# Mutating a minibinder against a CheW-like domain

The target is a CheW-like domain-containing protein from a Deltaproteobacteria bacterium.

Target sequence: MGLAEGLSYTMHLEVYLQAAVVRGVLATNQERLSNFLIVRQGEEVFSIKDATLESFNRKPVSVGADEYLIYMQEVFLIADLGSEGGTRQSGIDSLYVKKDRSKALFSVGPYLLQGNVHLLPGSPLHGLLMEKSQFIPVTEAMLVDRQDVGPRTYLVNRAKIGFMTAIGDGLIEF

Starting binder: MDFESEDGFKIIPLPENVGFFSTPRLEDGSPFDKNFLALKDGQVYMGYYSKKEKIIYVYKDNNEYMELIKKVKLQ

Predicted structure:
């Protein structure tokens, strides 16, 4: 619980790997998980604390550890479970450029993810693949195979996308 | 080239292989020339440089929208 005077934030997250999910927390000066990932681009690893592991293809093994090192290039998805800390807010009335919302379906390694991508006005959906960030934020998103988990924001590893397609109203039922 | 604006933004060249979520355009539709990290109070912001104007546009990207925080003049 990082409550140090609003200079740090504690982020709760789940990191989706090939055959496992690591859930835990990290501390950062960034107010959003997406900004943390921008700052960490080019680094090989990051650390998750108070972590638990859920393995998909073996006997259920819950291993608690003080710290897991996560290799960035092995990450498919990161679920943003929220943050704590910080009392300063950005100026609300400085809103400038609203993005257009498009619903998309992604294949990301072993995962299928449906959710909203946000593009600057006039950009086609495939323009998202021309951006250079390592991750793409997909909001109000759901994993197809985990319908018992409500909508979340997922950060999708661009390098792990197999396909991405626009989906229209009512064409995908989950 | 690192420098600090009068408003306390530290402008840092964008490291190789670091990219942003969105690529905005200038009002006339032309692209920005170069990207920078902009830091204030430990918080990262996205800097987009217009060589023609000699201005770095400092944005905050909140997934659903981009917020222009400041125009930092170079000179």

All structures and binding effects here come from computational prediction, not measurement.

## 1. N63Y/M66I

Q: What does N63Y/M66I do to the starting binder, the first baseline?

A: The variant is predicted to bind more weakly. In a binder loop, Tyr63 keeps the contacts Asn63 has with target Lys99 and Pro137, spreads toward Thr153 and Leu155, and hydrogen-bonds to Asp80. On the following strand, Ile66 retains backbone pairing with target Val97 but loses methionine's packing against Lys99. This variant alone cannot assign the blame.

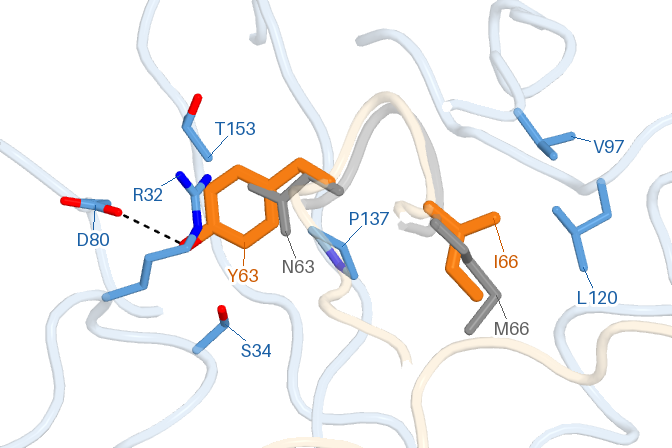
N63Y/M66I, with old side chains in gray, new ones in orange, and target residues including Asp80, Val97 and Pro137 in blue. Dashes in these pictures mark polar contacts in a single prediction; a bond that most other predictions lack is treated as absent in the text.

## 2. N63Y

Q: How does N63Y fare alone?

A: Predicted binding is essentially unchanged, so the baseline stays. Tyrosine's broader contacts bring no net gain, which points to M66I as the likely liability in the previous pair. Binder Met66 loses its packing against target Lys99 here too, so that contact does not explain the difference.

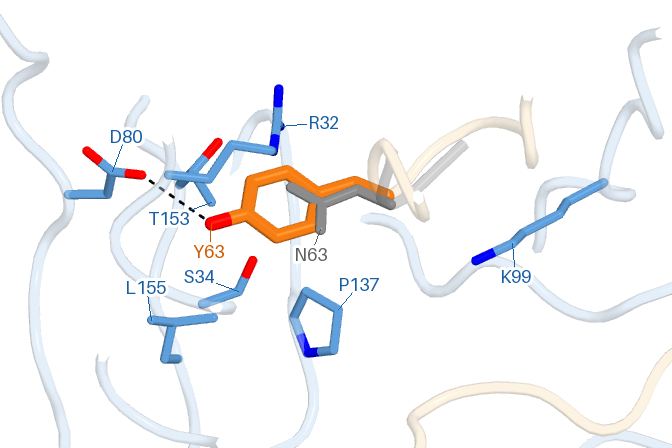
N63Y near target Asp80, Lys99, Pro137 and Leu155.

## 3. F20Y

Q: What follows when F20Y adds a hydroxyl to a binder loop?

A: The design is expected to bind more weakly. Like phenylalanine, Tyr20 rests against target Ile38 and hydrogen-bonds through its backbone to Ser133. The contacts offer no clear explanation.

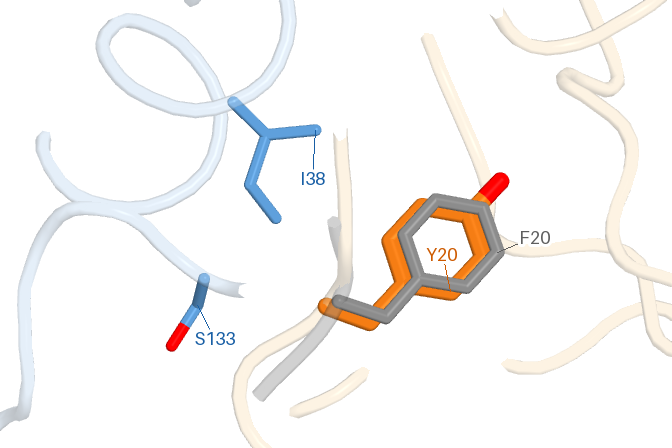
F20Y beside target Ile38 and Ser133.

## 4. K60Y/N62D

Q: How does K60Y/N62D, in a strand and its adjoining loop, affect binding?

A: This variant is predicted to bind more tightly and becomes the baseline. Binder position 60 trades a salt bridge with target Glu31 for tyrosine packing against Arg32. Asp62 gives up asparagine's hydrogen bond and packing with that arginine, and takes over a backbone hydrogen bond to target Lys99 from binder Asn63. An aromatic ring and a negative charge both plausibly suit a nearby arginine, but their effects are not separated.

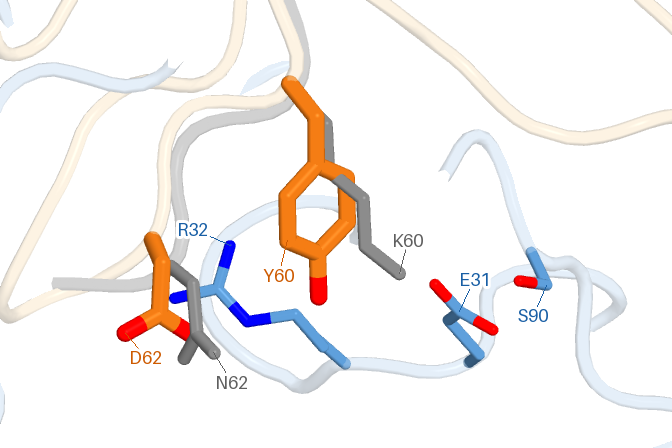
K60Y/N62D with target Glu31, Arg32 and Ser90.

## 5. G19P/Y65L

Q: What is the effect of G19P/Y65L?

A: Much weaker binding is predicted, and the binder cannot be placed reliably. In the baseline, the loop backbone at Gly19 hydrogen-bonds to target Gln41, while the strand residue Tyr65 lies against target Tyr96. Proline may distort the loop, or leucine may replace the ring poorly.

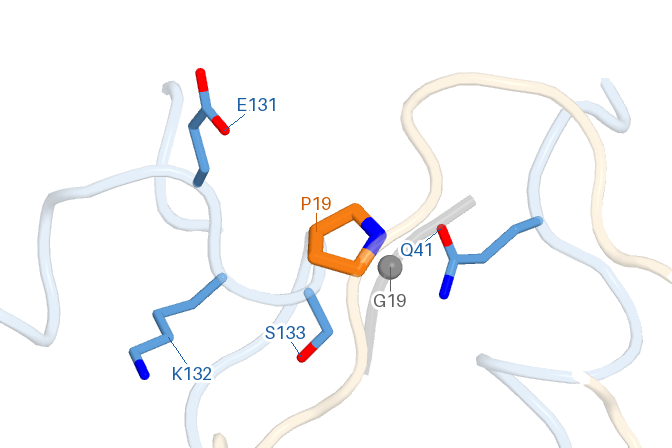
G19P near target Gln41, Glu131, Lys132 and Ser133.

## 6. F20L/F21L

Q: What happens when F20L/F21L replaces two neighboring loop rings?

A: The variant is predicted to bind about as tightly as the baseline, which is retained. Leu20 loses the backbone bond to target Ser133 and only grazes the surface. Where Phe21 touches target Ser34, Ile38, Ser133, Phe135 and Pro137, Leu21 keeps just Pro137. The contacts do not explain why these losses are tolerated.

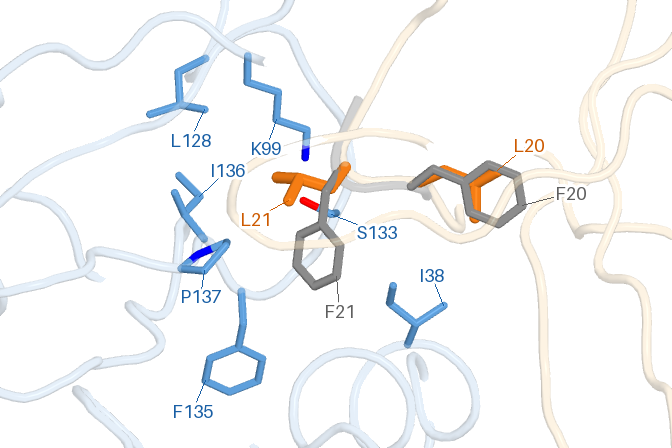
F20L/F21L among target Ile38, Ser133, Phe135 and Pro137.

## 7. G19A

Q: How does the binder respond to G19A?

A: It is predicted to bind far more weakly. Ala19 keeps the bond to target Gln41 and touches Lys132, but binder Phe20 loses its backbone bond to target Ser133, and binder Val44 leaves target Asn35. The loop may need a shape that glycine adopts most easily, which would also fit the proline result.

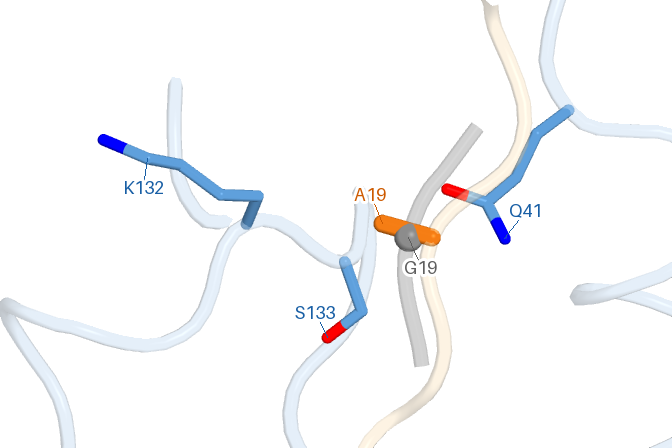
G19A with target Gln41, Lys132 and Ser133.

## 8. Q43N

Q: What comes of shortening a strand side chain with Q43N?

A: Predicted binding weakens sharply. Binder Gln43 hydrogen-bonds to the backbone of target Asn29 and Glu31 and lies along Gln30, whereas Asn43 hardly reaches this loop. The amide is the same, so glutamine's extra length is probably what matters.

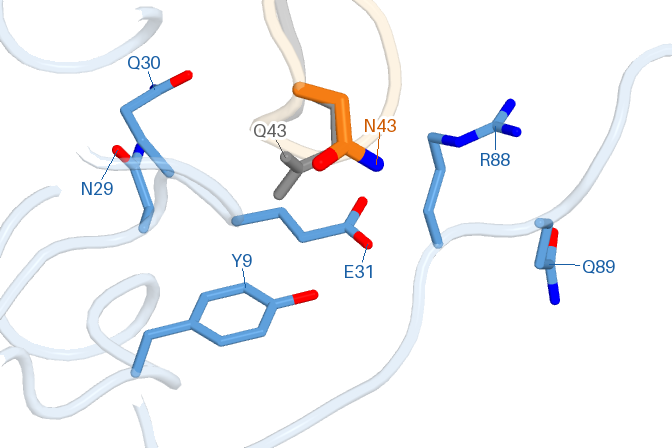
Q43N near target Asn29, Gln30, Glu31 and Arg88.

## 9. G42S/L68N

Q: How does G42S/L68N compare with the baseline?

A: It is expected to bind much more weakly, with no dependable bound arrangement. Both original residues bond through their backbones: loop Gly42 to target Asn29 and Gln30, and strand Leu68 to target Ser94 and Leu95. Serine could strain the turn, and asparagine is less suited to strands, so either may be responsible.

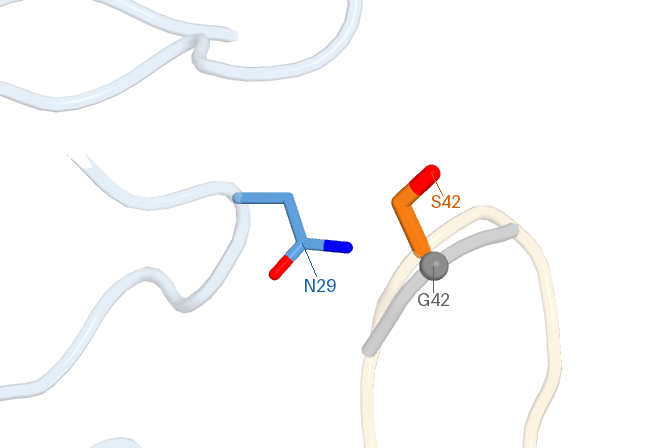
G42S laid onto the earlier design's pose, beside target Asn29.

## 10. F20K/Q43Y

Q: Where does F20K/Q43Y leave the design?

A: Binding is predicted to be far weaker, and the binder's position becomes uncertain. The pair puts a charge in the loop that meets target Ser133 and removes the amide that bonds to target Asn29 and Glu31. Losing Gln43 is a plausible cause given Q43N, though lysine may contribute.

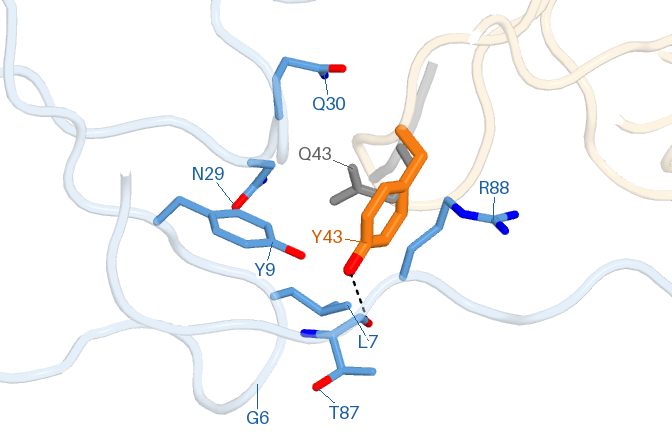
Q43Y among target Tyr9, Asn29, Gln30 and Arg88.

## 11. D41A/M66F

Q: What does D41A/M66F do?

A: The variant is predicted to bind far more weakly and yields no trustworthy complex. Binder Asp41, in a loop, only brushes target Gln89, while Met66 pairs with target Val97 and contacts Leu120. A rigid ring may fit poorly where flexible methionine sits, but the mutations are not tested apart.

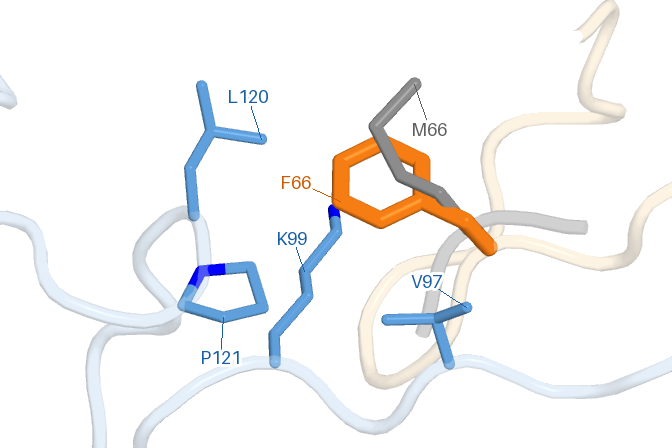
M66F with target Val97, Lys99, Leu120 and Pro121.

## 12. N63L

Q: How does N63L change binding?

A: The design is predicted to bind more tightly, and the mutation joins the baseline. Leu63 gives up asparagine's hydrogen bond to target Arg32 and contact with Thr139, stays against Pro137, and regains the backbone bond to Lys99. Elsewhere, binder Tyr60 shifts to target Glu31. A compact nonpolar side chain may suit the proline surface while positioning the backbone well.

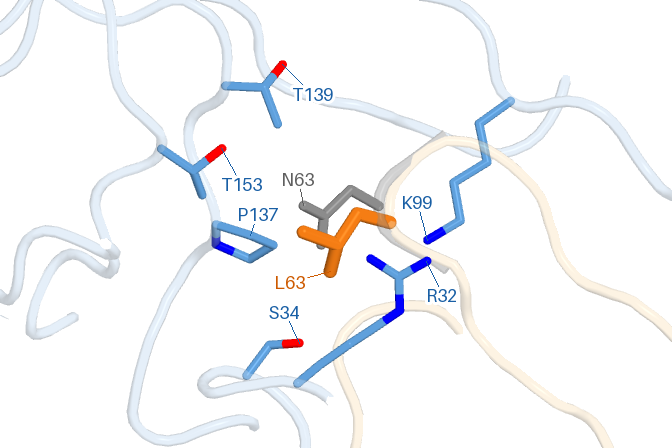
N63L near target Arg32, Lys99, Pro137 and Thr139.

## 13. F21Y/E67H

Q: What results from F21Y/E67H?

A: Tighter binding is predicted, and both mutations are carried forward. Tyr21 preserves phenylalanine's packing and adds a hydrogen bond to the backbone of Ser34 in a target helix. On the binder strand, His67 exchanges glutamate's contacts with target Ser94 for packing against Ile92, while still touching Tyr96. Binder Tyr60 also gains contacts with target Asn35 and Ile92. Either mutation could account for the gain.

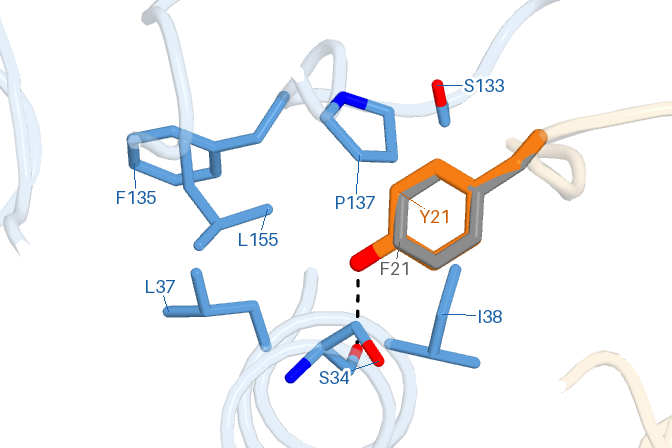
F21Y among target Ser34, Ile38, Phe135 and Pro137.

## 14. L63Y

Q: How does L63Y fare in this baseline?

A: It is predicted to bind more weakly, so leucine stays. Tyr63 again covers more surface and bonds to target Asp80, but loses the backbone bond to Lys99. That bond may matter more than coverage: among single mutations here, gaining, keeping and losing it accompany tighter, unchanged and weaker predicted binding.

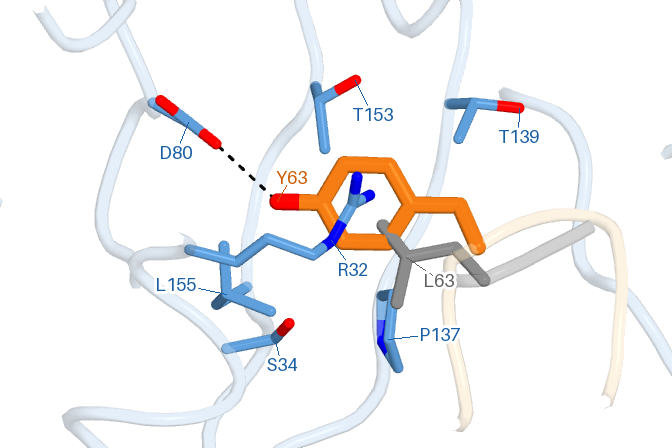
L63Y with target Arg32, Asp80, Pro137 and Thr153.

## 15. E16I/P24Y

Q: What is the effect of the loop mutations E16I/P24Y?

A: The variant is predicted to bind much more weakly, without a reliable placement. In the baseline, Glu16 scarcely meets target Lys132, while Pro24 sits against target Leu120. Tyrosine may crowd that spot or loosen the loop, though E16I cannot be excluded.

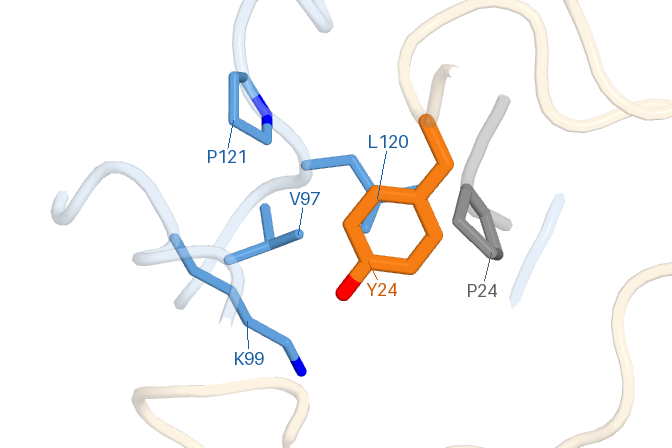
P24Y near target Val97, Lys99, Leu120 and Pro121.

## What this target wants

The best design carries F21Y/K60Y/N62D/N63L/E67H. It has a confidently modelled interface and is predicted to bind far more tightly than the start.

Final binder: MDFESEDGFKIIPLPENVGFYSTPRLEDGSPFDKNFLALKDGQVYMGYYSKKEKIIYVYYDDLEYMHLIKKVKLQ

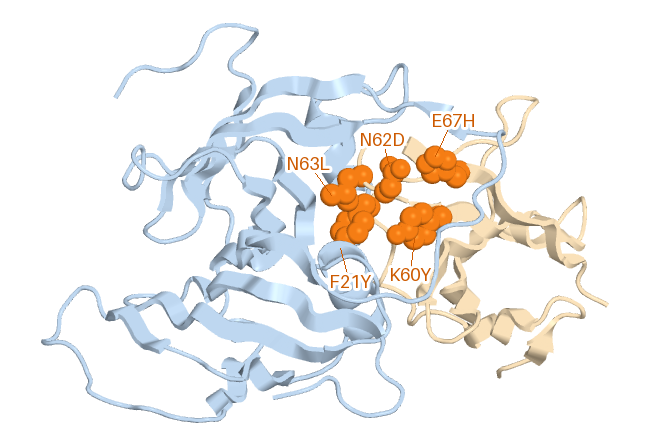
The final complex, with the target pale blue, the binder pale orange and the mutated side chains as orange spheres.

The predictions favor a binder whose Glu64, Met66 and Leu68 pair backbone to backbone with target Lys99, Val97 and Leu95. Nearby, they prefer leucine at binder position 63, against target Pro137, over asparagine or tyrosine. Around target Gln30 to Arg32, they favor the long amide of binder Gln43 and the Tyr60/Asp62 combination. Binder Tyr21, bonded to target Ser34, is favored together with His67 against target Ile92, although leucines at positions 20 and 21 are tolerated in an earlier baseline.

The predictions argue against replacing binder Gly19, shortening Gln43 or putting tyrosine at position 20, and probably against branched or aromatic substitutes for Met66. Keeping binder Pro24, Gly42, Tyr65 and Leu68 also looks prudent, though that evidence comes only from paired mutations.